Design review: a nanobody against an inhibitor I9 domain-containing protein

Target, an inhibitor I9 domain-containing protein from Agaricomycetes (possibly a single domain of it): MPNKYIVVFKDDVTQEQIDEYARNVDQNGGQVTNRYTDVLKGFAAQITDTQLQTFQSLQGEGIIDYVGVFWASAFGDLHR

Starting nanobody: QVQLVESGGGLVQAGGSLRLSCAASGSILRNNAMGWYRQAPGKQRELVATIDNGGIINYADSVKGRFTISRDNAKNTVYLQMNSLKPEDTAVYYCRHLDWTDEYASSYWGQGTQVTVSS

The two are predicted to dock like this:
């Protein structure tokens, strides 16, 4: 069961590139749940551990500004 | 809206230590991360360290083992303990607050605090 993460891209990364990464998530066992196009560019997604490692490797000098856990309400999630 | 107040910068000799603080106020969301970036003259701003509200930490390779980030969630304050300082650590250090919901993601920056490490 993939955990949910936020993936934020650097400002100079195009929306077309970001959309391609989002499609790749959906095609390889993840699920994009939200897209951000205003203040910050990126998406929220349930991703596999392998996908997470890929995004983490793109931080720093790569195209990813930040990747981190999208914390949900633990009690709310249990009683949906 | 989030406001950030940084403190703790200054002048220190190489090998010395400083502790930076950044207090966040305003509308603090459940999903957030805080951290420190730095910018030396003529260089791009670079990540130093981040910590989310669950305590997950990332460091730049250049500071691992020398810098420690920590967070007091009750005070919405993040700290950067900088040990074994080198002249190359000289920069303006900026606090960042990043937050997100299912609808939006936002970023806020402090005004910066100067750290100068003399040789």
């Amino acid at each position: 069961m993939p955990n949910k993460y936020i993936v934020v891209f650097k400002d100079d990364v195009t929306q077309e590139q970001i959309d391609e990464y989002a499609r790749n998530v959906d095609q390889n066992g993840g699920q994009v749940t939200n897209r951000y196009t205003d203040v910050l560019k990126g998406f929220a997604a349930q991703i596999t551990d392998t996908q997470l490692q890929t995004f983490q490797s793109l931080q720093g000098e790569g195209i990813i500004d930040y990747v981190g856990v999208f914390w949900a309400s633990a009690f709310g999630d249990l009683h949906r | 809206q989030v406001q950030l107040v940084e403190s703790g910068g200054g002048l220190v000799q190489a090998g010395g230590s400083l502790r930076l603080s950044c207090a966040a106020s305003g509308s603090i969301l459940r999903n957030n991360a805080m951290g420190w970036y730095r910018q030396a003259p003529g260089k791009q701003r670079e990540l130093v360290a981040t910590i989310d509200n669950g305590g997950i930490i990332n460091y730049a390779d250049s500071v691992k083992g020398r810098f420690t980030i920590s967070r007091d969630n009750a005070k919405n304050t993040v700290y950067l303990q900088m040990n074994s300082l080198k002249p190359e650590d000289t920069a303006v250090y900026y606090c960042r607050h990043l937050d997100w919901t299912d609808e939006y993601a936002s970023s806020y920056w402090g005004q910066g605090t100067q750290v100068t490490v003399s040789s």

Residues are numbered sequentially along each chain, not by an antibody scheme. Every structure and outcome here was computed, and none was measured in an assay.

The site comprised several target strands and neighbouring loops. In the starting model, the binder's CDR3 covered a largely hydrophobic surface: Trp100 lay against target Ile6, Tyr66 and Phe70, Leu98 against target Leu40 and Tyr66, Ala105 against target Tyr36 and Leu40, and Ser107 against target Leu40. Binder Arg96 and Asp102 formed salt bridges with target Asp65 and Lys4, respectively. From CDR1, Arg30 and Asn31 reached the target loop at Phe70 to Ala72, and Ala33 met target Tyr66. Each trial edited the binder, starting from the best design so far, called the parent.

Trial 1. Predicted binding after N58A was far worse than that of the parent. Binder Asn58, in CDR2, had only grazed target Gln59, yet with alanine the complex could not be modelled reliably. So light a contact did not explain so large a loss.

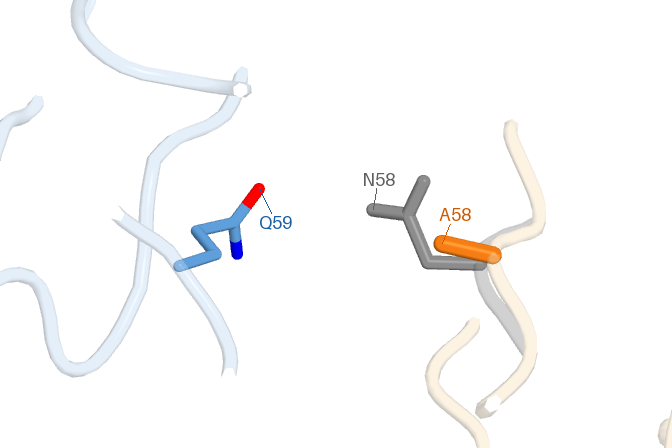
N58A near target Gln59, overlaid on the parent's pose, with the old side chain gray, the new one orange and target residues blue. Each close-up shows one of several predicted models, with close polar atoms joined by dashes; only those that persist from model to model count as bonds in the text.

Trial 2. The D52L and R96K variant was predicted to bind much less tightly than the parent. Binder Asp52, in CDR2, had lightly touched target Tyr66, Val69 and Trp71, while Arg96 had paired with target Asp65. The variant had no dependable placement. Lysine keeps the charge but lacks arginine's broad hydrogen-bonding head, which may have mattered, though the leucine could equally have been responsible.

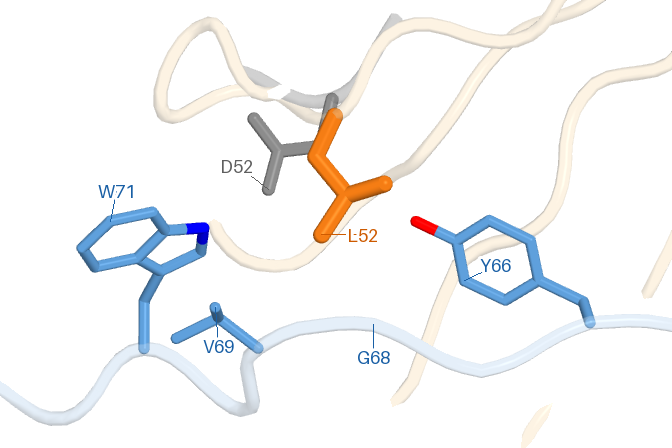
D52L overlaid on the parent's pose, with target Tyr66, Gly68, Val69 and Trp71.

Trial 3. With G54E, E103G and S106T, the binder likely ranked far below the parent. All were peripheral positions: Gly54 in CDR2 had brushed target Trp71, and in CDR3, Glu103 had brushed target Tyr36 and Ser106 target Val39 and Leu40. No trustworthy complex emerged. Exchanging glycines alters loop flexibility, but no single edit could be blamed.

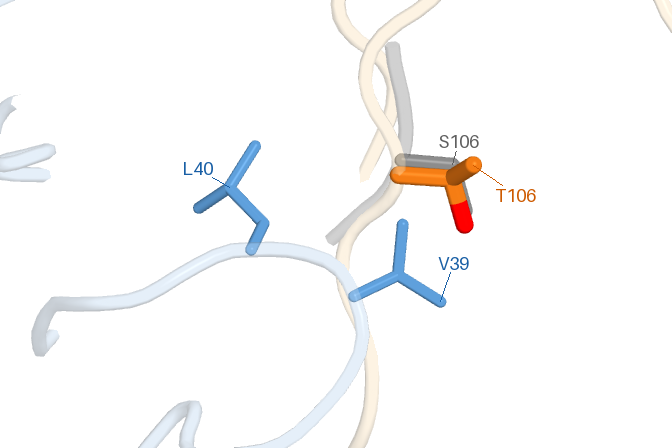
S106T with target Val39 and Leu40.

Trial 4. In the T50P, D52S and N53Q variant, the modelled association was far weaker than in the parent. Within CDR2, Thr50 had skimmed target Tyr66, Asp52 had sat at the edge of target Tyr66, Val69 and Trp71, and Asn53 had lacked a consistent partner. The variant's position was unresolved. Proline removes a backbone hydrogen-bond donor and may have distorted the base of the loop, although it was not tried alone.

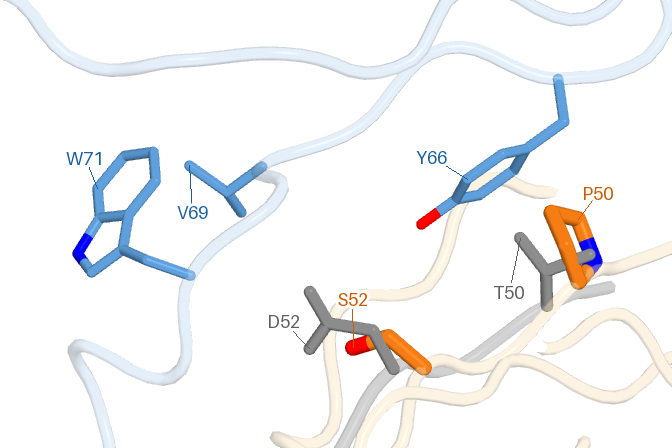
D52S and T50P with target Tyr66, Val69 and Trp71.

Trial 5. Predicted binding after L98F was on par with that of the parent. The phenylalanine kept the leucine's contacts with target Leu40 and Tyr66 and also reached target Asp65. Binder Leu47 and Thr50 settled against target Gly60 and Tyr66, respectively, and binder Asn58 hydrogen-bonded to target Gln59. The patch apparently accepted either hydrophobic side chain, but the added contacts brought no clear benefit, and Leu98 stayed.

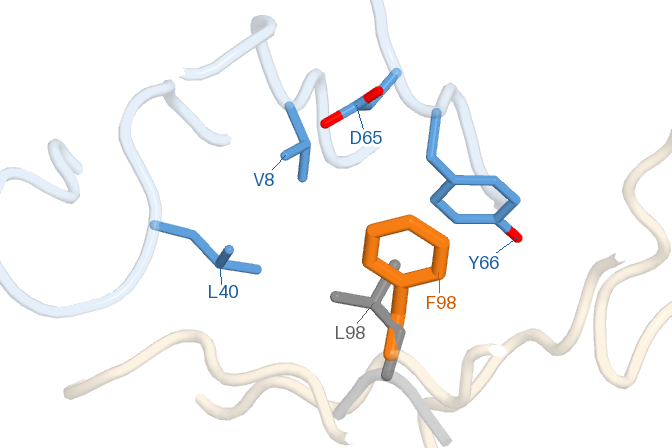
L98F with target Val8, Leu40, Asp65 and Tyr66.

Trial 6. The E103W, Y104G and S107G variant was expected to bind far less tightly than the parent. Binder Glu103 and Tyr104 had been marginal neighbours of target Tyr36, and Ser107 had rested on target Leu40. No reliable binding mode was found. A bulky tryptophan and two new glycines could have reshaped CDR3, besides removing the serine's contact.

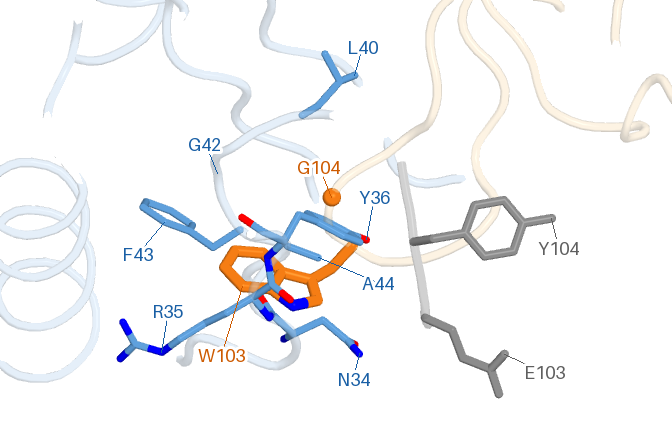
E103W and Y104G overlaid on the parent's pose, with target Asn34, Arg35, Tyr36, Leu40 and Gly42 to Ala44.

Trial 7. With R30S and Y104S, the binder likely ranked above the parent, and both edits were carried forward. Binder Arg30 had hydrogen-bonded to the backbone of target Ala72, whereas Ser30 had no lasting partner. Ser104 grazed target Tyr36, as the tyrosine had. Binder Thr50 gained contact with target Tyr66 and Trp100 with target Gly68, while binder Asn31 lost its packing against target Trp71 and Leu98 against target Leu40. Trimming large peripheral side chains may have let the loops seat differently, but neither edit could be credited alone.

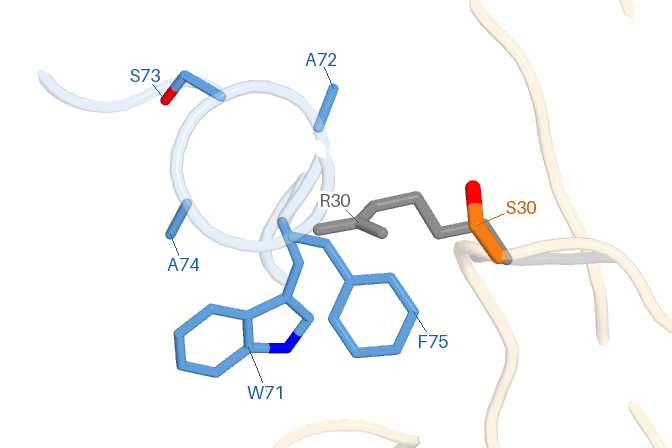
R30S with target Trp71 to Phe75.

Trial 8. In the N31V, I56L and R96Y variant, the predicted hold on the target was much weaker than in the parent. Binder Asn31 had lain against target Phe70 and hydrogen-bonded to the backbone of target Trp71, Ile56 in CDR2 had leaned on that tryptophan, and Arg96 had bridged to target Asp65. The variant could not be placed with confidence. Valine's side chain cannot hydrogen-bond and tyrosine has no positive charge, so the loss of polar anchors was a plausible cause.

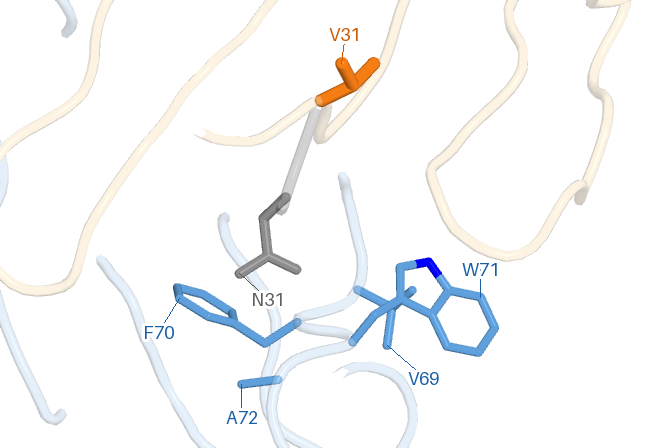
N31V overlaid on the parent's pose, with target Val69 to Ala72.

Trial 9. Predicted binding after N31V and E103R was far worse than that of the parent. The binder shifted, and Val31 merely brushed target Val69 in place of the asparagine's hold on target Phe70 and Trp71. Arg103 lost the glutamate's faint contact with target Asn34 and Tyr36. Binder Ile56, Trp100 and Ser107 came away from target Trp71, Gly68 and Leu40, respectively. A second loss involving Val31 suggested that the asparagine helped position the binder, though the charge reversal at 103 may have contributed.

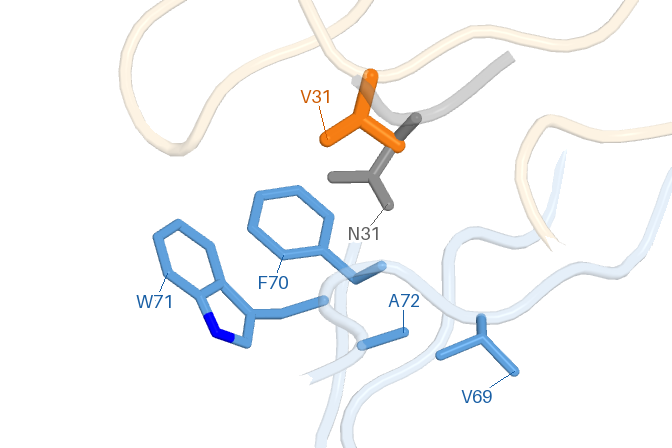
N31V with target Val69 to Ala72.

Trial 10. The T50F and N53I variant was computed to bind much less tightly than the parent. Both new side chains kept their predecessors' partners, Phe50 against target Tyr66 and Ile53 against target Trp71. However, binder Leu98 and Trp100 left target Tyr66, and the salt bridge from binder Arg96 to target Asp65 broke. Framework residues Tyr37 and Leu47 met that aspartate instead, the tyrosine with a hydrogen bond. Extra hydrophobic bulk in CDR2 seemed to have displaced more valuable CDR3 contacts.

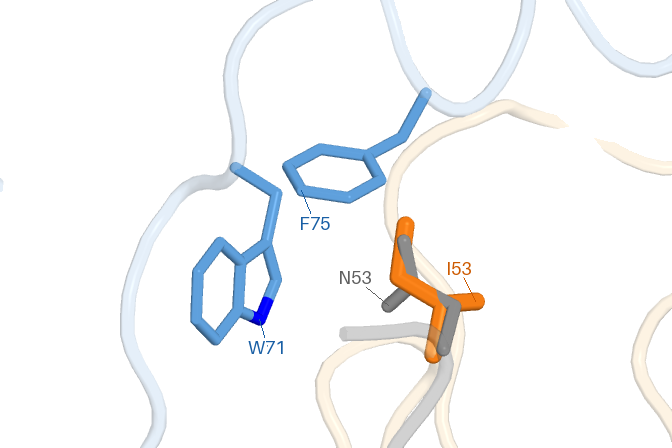
N53I with target Trp71 and Phe75.

Trial 11. With A33G, D52H and E103F, the binder was predicted to rank far below the parent. Binder Ala33 had touched target Tyr66, Asp52 by now both hydrogen-bonded to and rested against target Trp71, and Glu103 had skirted target Asn34 and Tyr36. No credible arrangement was obtained. Glycine removed the contacting methyl group and aromatic rings replaced both acids, and any of these changes might have been costly.

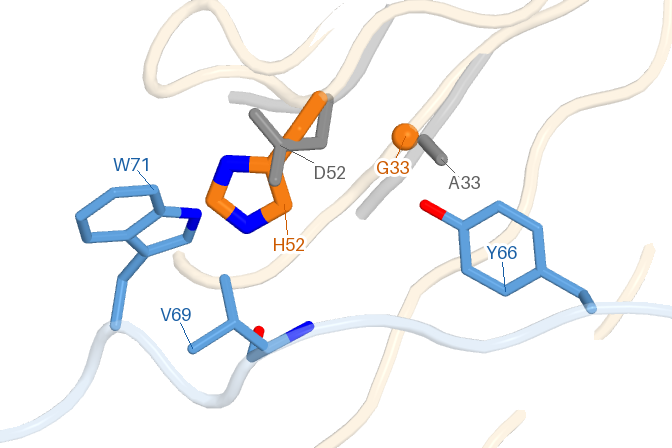
D52H and A33G overlaid on the parent's pose, with target Tyr66, Val69 and Trp71.

Trial 12. In the S104G variant, the modelled interaction was about as strong as in the parent. Glycine, like serine, only grazed target Tyr36, and binder Asn53 gained a hydrogen bond to target Trp71. The side chain at 104 appeared to contribute little, so this glycine alone was unlikely to explain trial 6. Ser104 was retained.

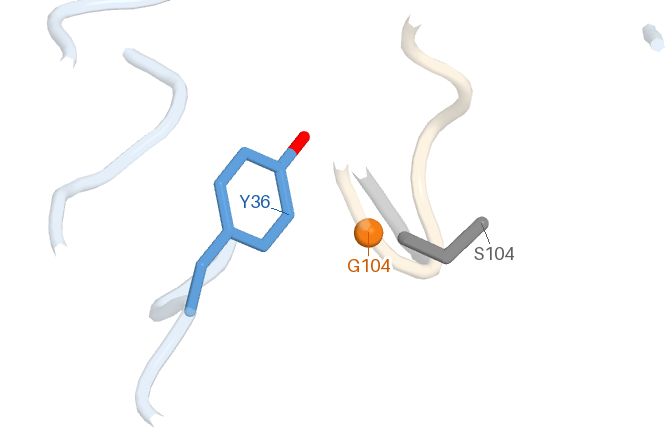
S104G with target Tyr36.

Trial 13. Predicted binding after S106K was worse than that of the parent. Binder Ser106 had lightly touched target Val39 and Leu40, and the longer lysine pressed against the valine. Across the interface, binder Asp52 and Ile56 lost their hold on target Trp71, including the aspartate's hydrogen bond. The local gain may have come at the price of tilting CDR2 away.

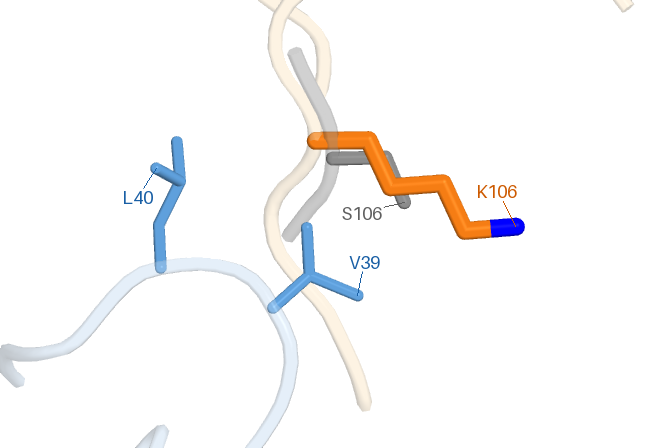
S106K with target Val39 and Leu40.

Trial 14. The S106D variant was predicted to bind more tightly than the parent, and it became the new parent. The aspartate touched target Val39 and Leu40 as faintly as the serine had, and binder Thr50 lost contact with target Tyr66. These contacts did not explain the gain. Set beside the lysine result, it suggested that a short acidic residue suited this position, perhaps through charge or loop conformation.

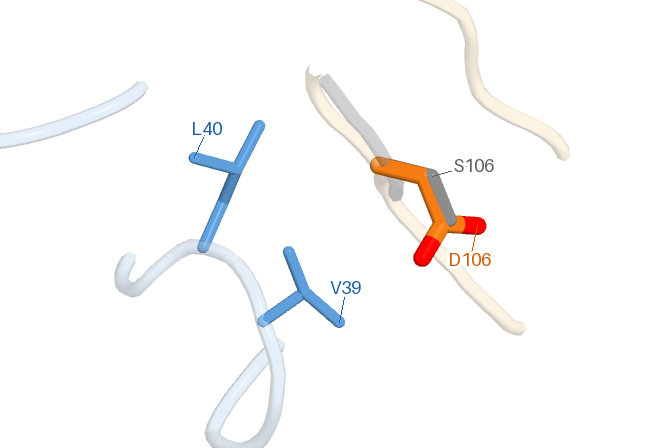
S106D with target Val39 and Leu40.

Trial 15. With D52E and A105V, the binder likely ranked far below the parent. Binder Asp52 had hydrogen-bonded to target Trp71, and Ala105 had nestled against target Tyr36 and Leu40. The variant had no convincing placement. Both edits preserved the chemistry while adding size, which suggested that at least one position had little spare room.

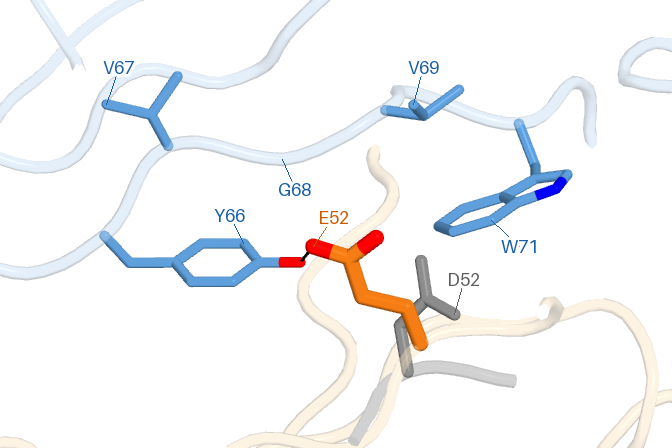
D52E with target Tyr66 to Val69 and Trp71.

Trial 16. In the A33F variant, the computed association was weaker than in the parent. Phe33 met target Tyr66, as the alanine had, and binder Tyr37 gained a hydrogen bond to target Asp65. No contact loss accounted for the decline, though the ring may have crowded a space suited to a methyl group.

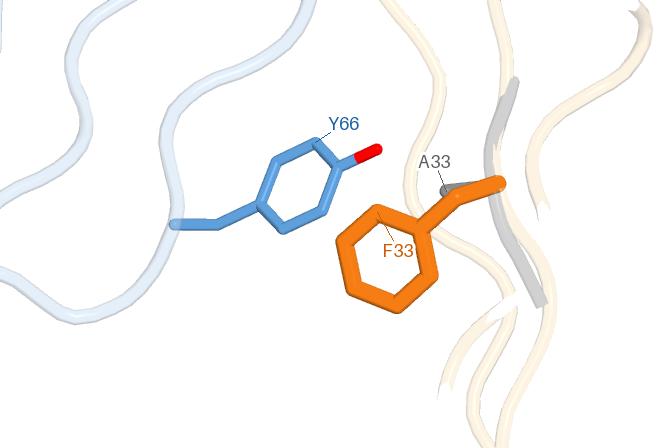
A33F with target Tyr66.

Trial 17. Predicted binding after W100G and D106A was far worse than that of the parent. Binder Trp100 had spanned target Ile6, Tyr66, Gly68 and Phe70, while Asp106 had only brushed target Val39 and Leu40. The complex could no longer be modelled dependably. Removing the large indole from the hydrophobic centre was the likelier cause, but the acid favored in trial 14 disappeared too.

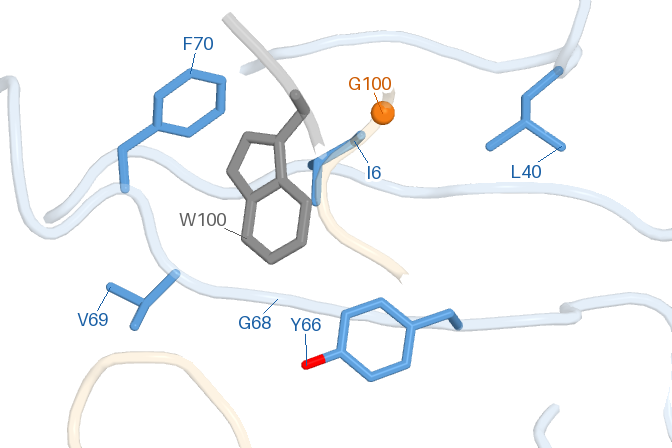
W100G overlaid on the parent's pose, with target Ile6, Leu40, Tyr66 and Gly68 to Phe70.

Trial 18. The S104D and D106E variant was expected to bind far less tightly than the parent. The binder moved, and both positions lost their light contacts, 104 with target Tyr36 and 106 with target Val39 and Leu40. With binder Asp102 and Glu103 close by, another acid may have strained CDR3 through repulsion, or glutamate may have been too long at 106.

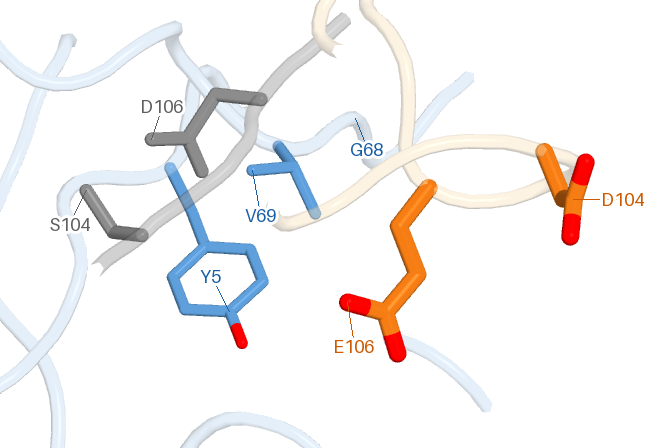
D106E and S104D, with the parent laid onto the new pose and target Tyr5, Gly68 and Val69 drawn.

Trial 19. With G54E, N58R and D102E, the binder likely ranked above the parent, and all three edits were kept. Binder Glu54 and Arg58 turned glancing contacts into packing against target Trp71 and Gln59, respectively. Glu102 preserved the salt bridge to target Lys4 and the backbone hydrogen bond to target Asn34, and also reached target Phe70. Binder Ser30 now hydrogen-bonded to target Asp77 and the backbone of target Ala74, although binder Asp52 no longer lay against target Trp71. Longer side chains plausibly closed gaps at the rim, but their contributions were not separated. G54E had also appeared in trial 3, so it was evidently not harmful in every setting.

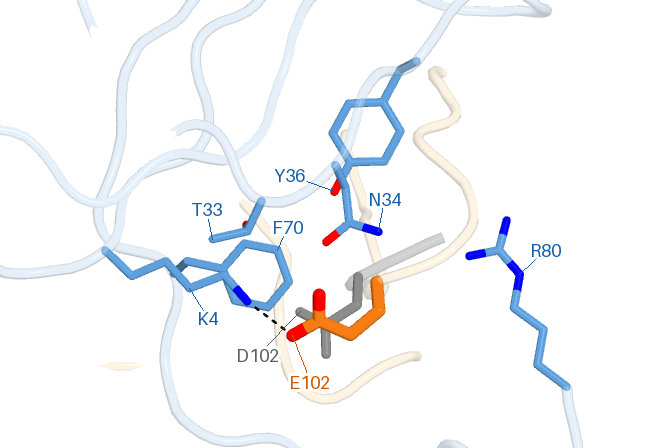
D102E with target Lys4, Thr33, Asn34, Tyr36, Phe70 and Arg80.

The best design came from trial 19 and carried R30S, G54E, N58R, D102E, Y104S and S106D. It was predicted to bind far better than the starting nanobody, with a confidently modelled interface.

Final sequence: QVQLVESGGGLVQAGGSLRLSCAASGSILSNNAMGWYRQAPGKQRELVATIDNEGIIRYADSVKGRFTISRDNAKNTVYLQMNSLKPEDTAVYYCRHLDWTEESADSYWGQGTQVTVSS

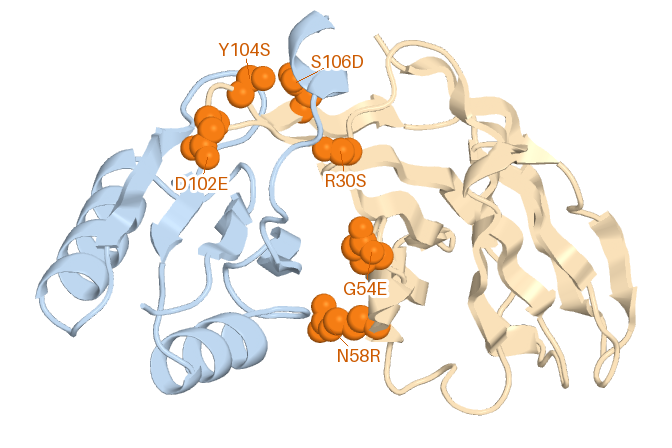
The whole final complex, with the target pale blue, the binder pale orange and the side chains that differ from the start as orange spheres.

The predictions favored a binder that covered target Ile6, Leu40, Tyr66 and Phe70 with tryptophan at 100 and leucine or phenylalanine at 98, flanked by small residues at 33, 105 and 107. Around this centre, they favored Arg96 opposite target Asp65, an acid at 102 opposite target Lys4, and backbone hydrogen bonds from binder 101 and 102 to target Tyr36 and Asn34. Target Trp71 was best served by binder Asn31 and Asp52 for hydrogen bonding, with Glu54 and Ile56 alongside. At the rim, the preferred design had Ser30 near target Ala74 and Asp77, Leu29 against target Asp77 and Arg80, Arg58 against target Gln59, a small neutral residue at 104 and aspartate at 106.

The predictions disfavored phenylalanine at binder position 33, lysine at 106 and alanine at 58, each tried alone. Every variant that replaced binder Asn31, Thr50, Asp52, Arg96, Trp100 or Glu103 also fared far worse, although always alongside other edits. Added contacts were no guarantee of better predicted binding, particularly when they came with a loosened hold on target Tyr66, Asp65 or Trp71.